How does a small helical protein grip a site built largely from strands and loops? On TsaE, a tRNA threonylcarbamoyladenosine biosynthesis protein from Betaproteobacteria, the site mixes greasy side chains, charges of both signs and exposed backbone. A binder has to cover the hydrophobic parts while replacing the hydrogen bonds that polar groups lose when water leaves.

Target sequence: MTSRFALADEAATARLGAALGQAIEALTEAIRRGGLVIGLSGELGSGKTALVRAVLRRLGVTGTVKSPSFSLLELYTVSRLNFYHLDFYRFSKPSDFSTSGFRDLFTPGSVCAIEWPEQAHEPGFSVDLQIGMQIADSGRIAKFDALTQIGRECLQETNGAWQTSQDAAC

Starting binder, 75 residues: MKKLTLAKMLVLASKADQNGIDVDDYYKAYEGGDDKDLYDAKVKLVKKMKEKGVVSESEAKEIIDAIDAEYKAKQ

Predicted starting complex, target first:
């Protein structure tokens, strides 16, 4: 299941993040049973961190949401879930992910939002929902690919919330 | 004894930061310190977390025991 979102500006990115946050909230009980892993790929400046910030704002985070590029991991406790915002950019060797213990965070009750998930470089590593952010001439394009059942449910809820936000934006 | 992973230390550092504990020495040691520098920074961070009540005395002991074991394994 695949969806594409045209994002004319930062406000559109924030609305998409809010739609994804609404989907996560709607799926709280399913996530508490099985967890949710989201990958975010795209060049520097493509809007990955901004999208995650908007998700966290929708889930009730009011403080600073900074890029985890320096800290590698930021934890937020939201809506009876643990939300891990991760950045794998600095993983340069195949063993960096496999020895890190980050897979231990992929548990019932957790959402892992992973920037640069391709840097895990591990056979069998996969996510529930893959998000590709692309810079375009007139803004950004976000491509959501659902890879698992919970990923499909999450994308279905996101699509519904996004459509509602588009109807109201006029 | 539970093994101390990078992920576990980063969760602790995130909690410490959210509770107003300075985490810069840990990140400096992680990025460019030797094994002793990293050991010292980890222990200092966990002790500060105990002092502020972010972790219990028993949690702090378990974590410091794991930091000790990690360091000894590298010697």
């Amino acid at each position: 299941m695949t969806s594409r979102f045209a994002l004319a500006d930062e406000a559109a990115t924030a609305r998409l993040g809010a739609a994804l946050g609404q989907a996560i909230e709607a799926l709280t009980e399913a996530i508490r049973r099985g967890g949710l892993v989201i990958g975010l790929s795209g060049e520097l400046g493509s809007g990955k961190t901004a999208l995650v910030r908007a998700v966290l704002r929708r889930l009730g985070v009011t403080g600073t949401v900074k890029s985890p590029s320096f800290s590698l991991l930021e934890l937020y406790t939201v809506s009876r879930l643990n939300f891990y915002h991760l950045d794998f950019y600095r993983f340069s060797k195949p063993s960096d992910f496999s020895t890190s213990g980050f897979r231990d965070l992929f548990t019932p009750g957790s959402v892992c939002a992973i920037e640069w998930p391709e840097q895990a470089h591990e056979p069998g590593f996969s996510v529930d929902l893959q998000i590709g952010m692309q810079i375009a001439d007139s803004g950004r394009i976000a491509k959501f690919d659902a890879l698992t059942q919970i990923g499909r449910e999450c994308l279905q809820e996101t699509n519904g919330a996004w459509q509602t936000s588009q109807d109201a934006a006029c | 004894m539970k093994k101390l992973t990078l992920a576990k230390m980063l969760v602790l550092a995130s909690k410490a930061d959210q509770n107003g504990i300075d985490v810069d020495d840990y990140y400096k040691a992680y990025e460019g310190g030797d094994d002793k520098d990293l050991y010292d920074a980890k222990v200092k961070l966990v002790k500060k977390m105990k002092e502020k009540g972010v972790v219990s005395e028993s949690e702090a002991k378990e974590i410091i025991d794991a930091i000790d074991a990690e360091y000894k394994a590298k010697q």

All structures here are models, and every gain, loss or tie in binding is computed rather than measured.

At the start, the binder's helix 1 lies along target residues L72 to L75 and S100 to F102, while helix 2 meets the target's S71, L72 and R90. Each design mutates the current lead, initially this starting binder, and is compared with it.

## Design 1

Q: What happens with A7S in helix 1, plus Y27M and E31W in helix 2?

A: Predicted affinity stays about the same, so the mutations are not kept. Serine preserves alanine's contacts with target S100, G101 and F102, adding a hydrogen bond to the G101 backbone and contact with L105. Methionine reaches target F70 as well as S71. Tryptophan trades the salt bridge with target R90 for packing on F70, L72 and R90 and a hydrogen bond to the F70 backbone. Binder K15 loses contact with target L75. Gains and losses may cancel.

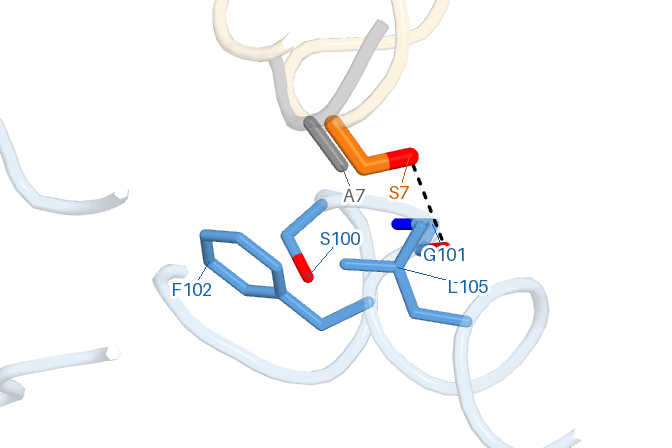
A7S beside target S100, G101, F102 and L105, with the old side chain gray, the new one orange and target residues blue. Each close-up shows one of several predicted models, with close polar atoms joined by dashes; only those that persist from model to model count as bonds in the text.

## Design 2

Q: How does the binder take T5Y, just before helix 1, with L10W and S14N within it?

A: It is predicted to bind far more weakly, and no reliable bound structure emerges. In the current lead, T5 touches target G101, L10 nestles against L72, L73 and F102, and S14 hydrogen-bonds to E74 and the L75 backbone. All three replacements are larger, so crowding is plausible, though none can be blamed alone.

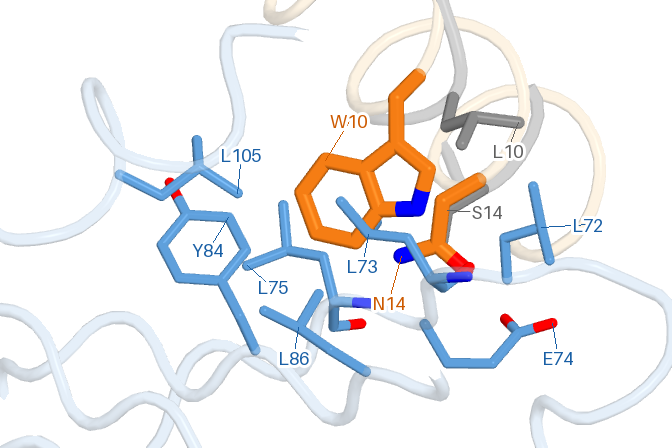
L10W and S14N laid onto the earlier design's pose, with target L72 to L75, Y84, L86 and L105.

## Design 3

Q: What about L10N, together with Y27F and Y30I in helix 2?

A: Predicted affinity decreases. Asparagine hydrogen-bonds to the target's S71 backbone but gives up leucine's hydrophobic packing. Isoleucine loses tyrosine's contact with target L72, while phenylalanine still rests on S71. One new hydrogen bond probably cannot repay the lost nonpolar contact.

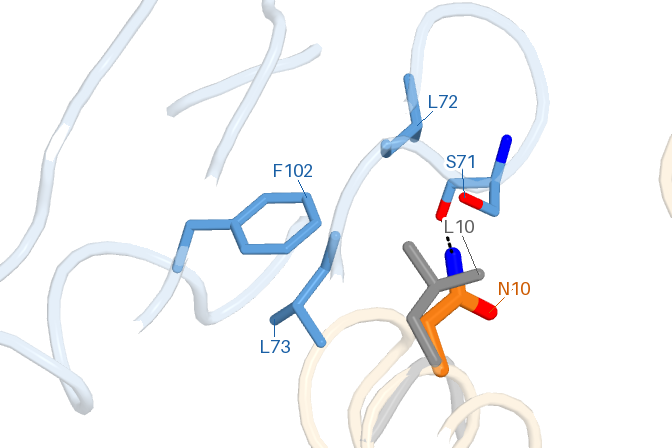
L10N with target S71, L72, L73 and F102.

## Design 4

Q: Each of A7L, D17E and Y27W enlarges a side chain; what follows?

A: The combination is predicted to be very harmful, and the binder cannot be placed with confidence. In the current lead, D17 pairs with target K66, Y27 touches S71, and A7 sits close enough to bond backbone to backbone with S100. Leucine may not fit that close approach, although the other mutations could contribute.

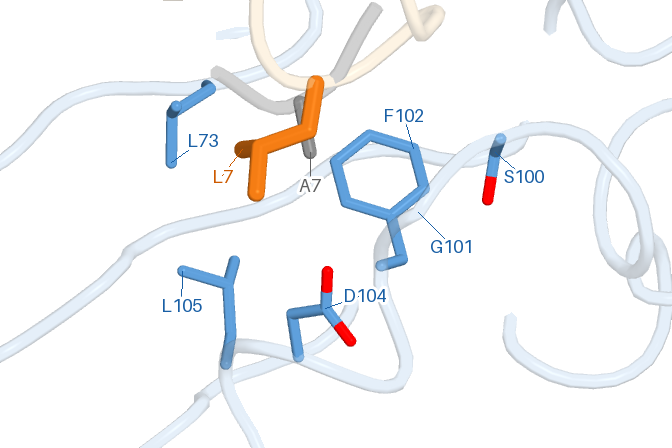
A7L with target L73, S100, G101, F102, D104 and L105.

## Design 5

Q: Suppose one helix 1 residue grows and its neighbor shrinks, as in L10F and V11A?

A: Predicted affinity falls sharply, leaving no trustworthy model of the complex. Both original side chains lie against target L73. A flat, rigid ring may fit poorly where leucine sat, and alanine offers less surface than valine, so shape seems to matter as well as greasiness.

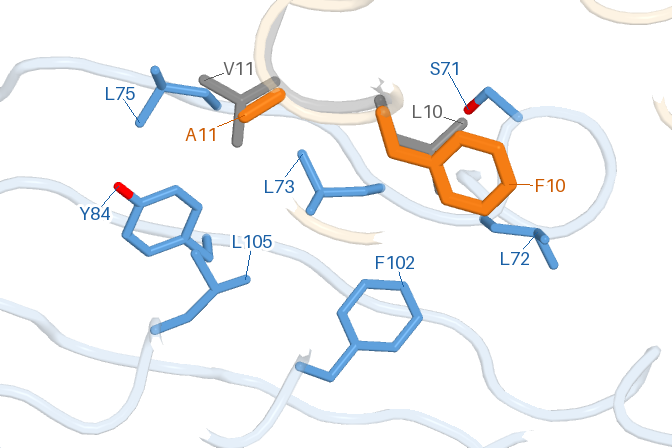
L10F and V11A with target S71, L72, L73, L75, Y84, F102 and L105.

## Design 6

Q: What do Y30R in helix 2 and D35L in helix 3 bring?

A: This design is predicted to bind more tightly and becomes the current lead. Arginine keeps tyrosine's packing on target L72 and adds a hydrogen bond to the F70 backbone. Its long stem and polar tip appear suited to a leucine beside exposed backbone. Position 35 has no lasting target contact either way, making Y30R the likelier cause, though it is not tested alone.

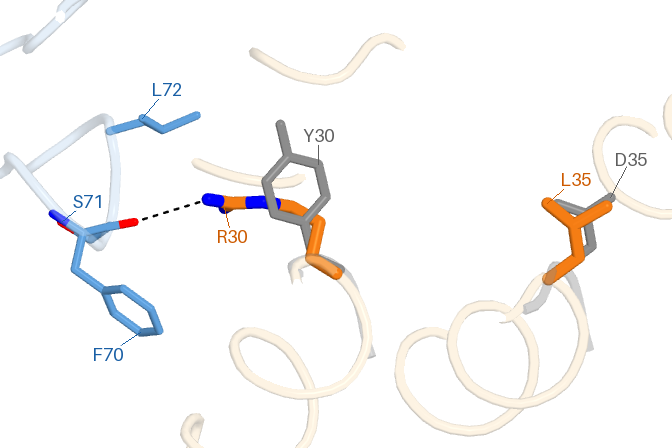
The Y30R and D35L design, with target F70, S71 and L72.

## Design 7

Q: Where do T5L, L10M and S14K take the binder?

A: They are predicted to weaken binding greatly, and the modelling finds no dependable arrangement. The residues replaced touch target G101, the L72, L73 and F102 cluster, and E74 and L75, respectively. Lysine could in principle pair with E74, but it may be too long for serine's place, and methionine may fit less snugly than leucine.

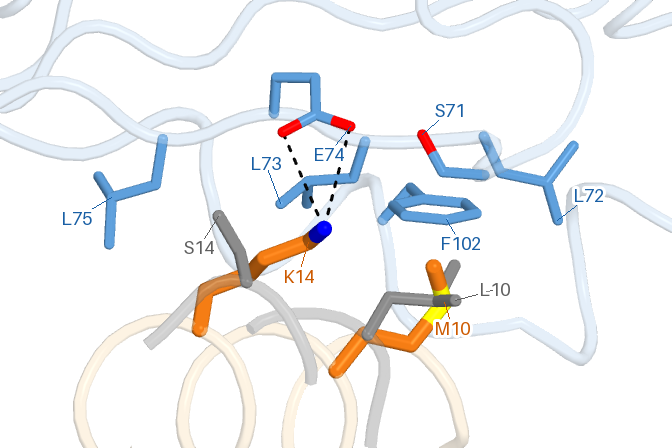
L10M and S14K with target S71 to L75 and F102.

## Design 8

Q: How does helix 2 respond to D24E, K28F and E31D?

A: Predicted affinity increases greatly, and this becomes the current lead. Aspartate keeps the salt bridge to target R90 while dropping glutamate's contact with F70. Binder R30 now hydrogen-bonds to the backbone of target S71 as well as F70, despite coming near the positive R90. The shorter acid may let R30 settle in while offsetting that repulsion. Positions 24 and 28 make no persistent target contact, but an indirect contribution remains possible.

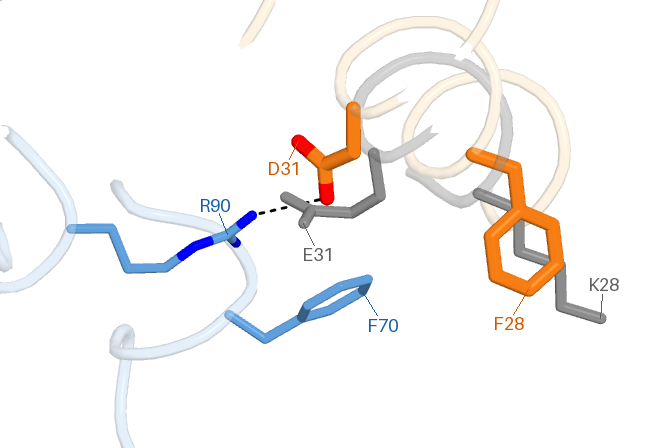
E31D and K28F with target F70 and R90.

## Design 9

Q: What is the effect of D37E and E51K, both in helix 3?

A: The pair is predicted to be harmless but no real help, and the current lead stands. Neither position engages the target before or after, which probably explains why even a charge reversal matters so little.

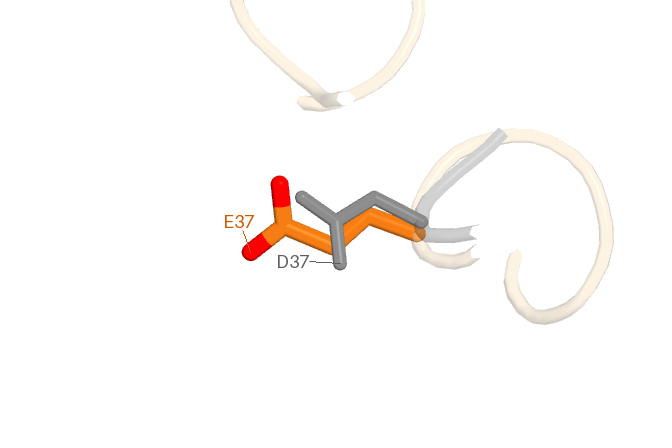
D37E, with no target residue close enough to draw.

## Design 10

Q: And if E51K is paired with E70D in helix 4?

A: Again, predicted affinity is essentially unchanged, and neither mutation is kept. Both positions lack stable contact with the target, and shortening the binder's acid at 70 preserves its charge.

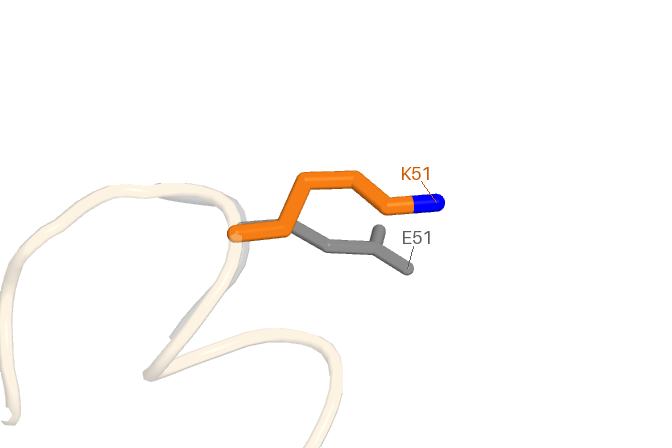
E51K, with no target residue near enough to show.

## Design 11

Q: Y27F, R30K and D31N are all conventionally conservative; how do they fare?

A: The binder is predicted to bind much more weakly. Phenylalanine retains tyrosine's contacts with target F70 and S71. Lysine, however, loses both of arginine's backbone hydrogen bonds and only grazes target L72. Neutral asparagine forfeits the R90 salt bridge and merely brushes F70. These lost polar links are the likely cost.

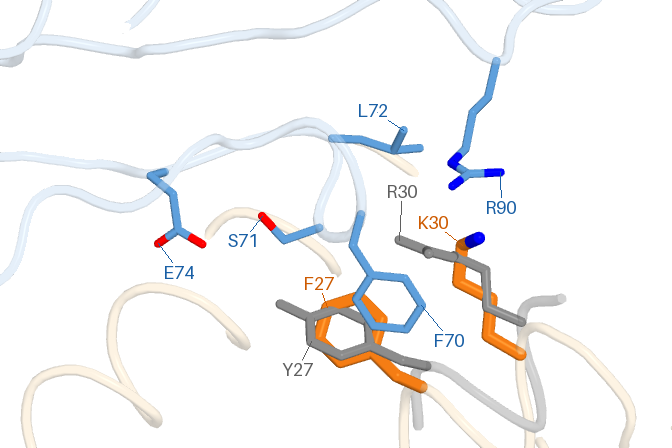
Y27F and R30K with target F70, S71, L72, E74 and R90.

## Design 12

Q: What comes of three lysines, S14K, R30K and D40K?

A: Predicted affinity drops steeply. K14 forms a salt bridge with target E74 and packs along L73 to L75, but serine's hydrogen bond to the L75 backbone disappears. K30 loses arginine's hydrogen bonds and packing yet stays near the like charge of target R90. Position 40 remains out of contact. Binder V11 and Y27 lose target L73 and F70, respectively, suggesting a shift that the new salt bridge cannot make up for.

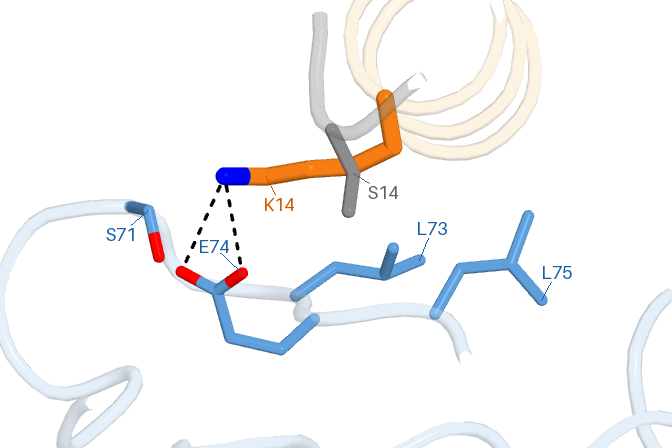
S14K with target S71, L73, E74 and L75.

## Design 13

Q: What if Q18N shortens a helix 1 amide while R30Y restores the original tyrosine?

A: Together they are predicted to be very harmful. Asparagine preserves glutamine's hydrogen bond to the target's L75 backbone. Tyrosine still packs on target L72 but makes neither of arginine's bonds to F70 and S71, which points to position 30 as the likelier source of the loss.

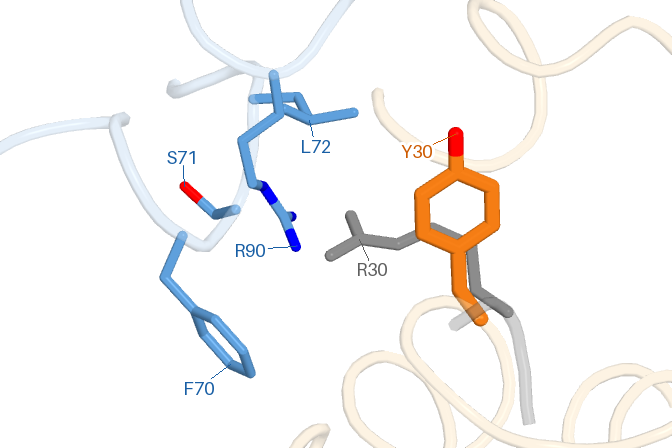
R30Y with target F70, S71, L72 and R90.

## Design 14

Q: How do R30F and D31M perform, along with D34N in the following loop?

A: This design is predicted to bind far more weakly. Phenylalanine covers target L72 and methionine lies against F70 and R90, but the backbone hydrogen bonds and the salt bridge are gone. Position 34 stays off the target. Packing alone seems a poor substitute here.

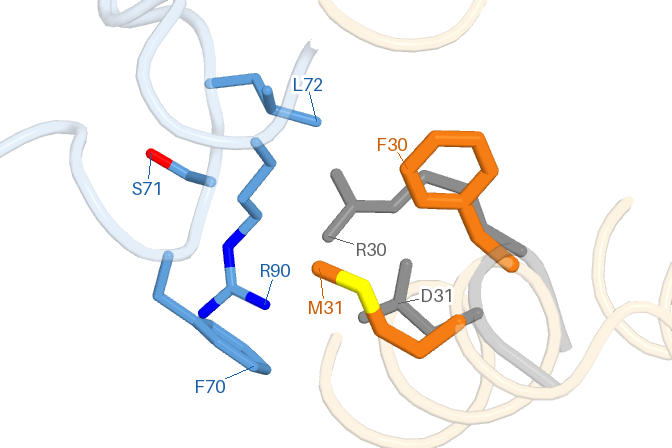
R30F and D31M with target F70, S71, L72 and R90.

## Design 15

Q: What happens when A7N and S14Q put two amides into helix 1?

A: Predicted affinity decreases markedly. Asparagine keeps alanine's contacts and adds a hydrogen bond to the target's G101 backbone and packing on L105. Glutamine bonds to the backbones of target L73 and L75 but loses serine's bond to E74, and binder V11 parts from L73. The contacts alone do not explain so large a drop, though the extra bulk may push the helix out of place.

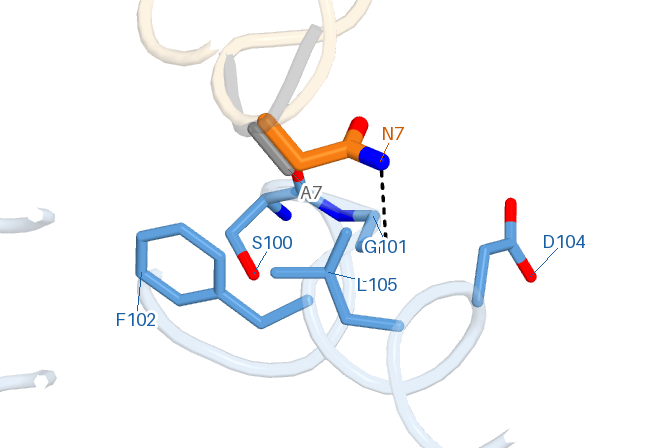
A7N with target S100, G101, F102, D104 and L105.

## What this target asks for

Design 8 is the best overall and is predicted to bind far more tightly than the starting binder, with a confidently modelled interface. It carries Y30R and D35L from design 6, plus D24E, K28F and E31D.

Final binder: MKKLTLAKMLVLASKADQNGIDVEDYYFARDGGDLKDLYDAKVKLVKKMKEKGVVSESEAKEIIDAIDAEYKAKQ

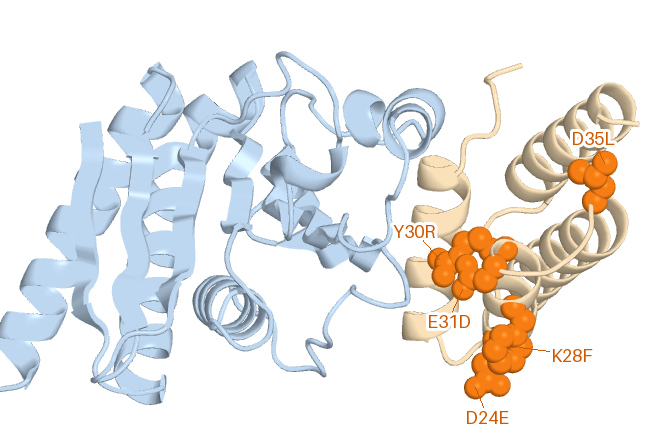
The final complex, with the target pale blue, the binder pale orange and side chains that differ from the start as orange spheres.

In helix 1, the predictions favor a close fit. Binder L6 and A7 bond to the target's S100 backbone, and position 7 appears to need something small, such as alanine or perhaps serine. L10, supported by V11, covers the hydrophobic patch of target L72, L73 and F102, while the compact S14 links E74 and the L75 backbone. Every design replacing L10 or S14 fares worse, though always with other mutations present. Binder D17 and Q18 complete this face by engaging target K66 and the L75 backbone.

In helix 2, the predictions favor arginine at 30, packing on target L72 and bonding to the F70 and S71 backbone, beside aspartate at 31 paired with target R90. Position 27 rests on target F70 and S71 and seems less exacting, while the changes tried at 37, 51 and 70 matter little. The models argue against extra bulk at 7, 10 and 14, a polar residue at 10, and trading the R30 and D31 pair for lysine, amides or purely hydrophobic side chains.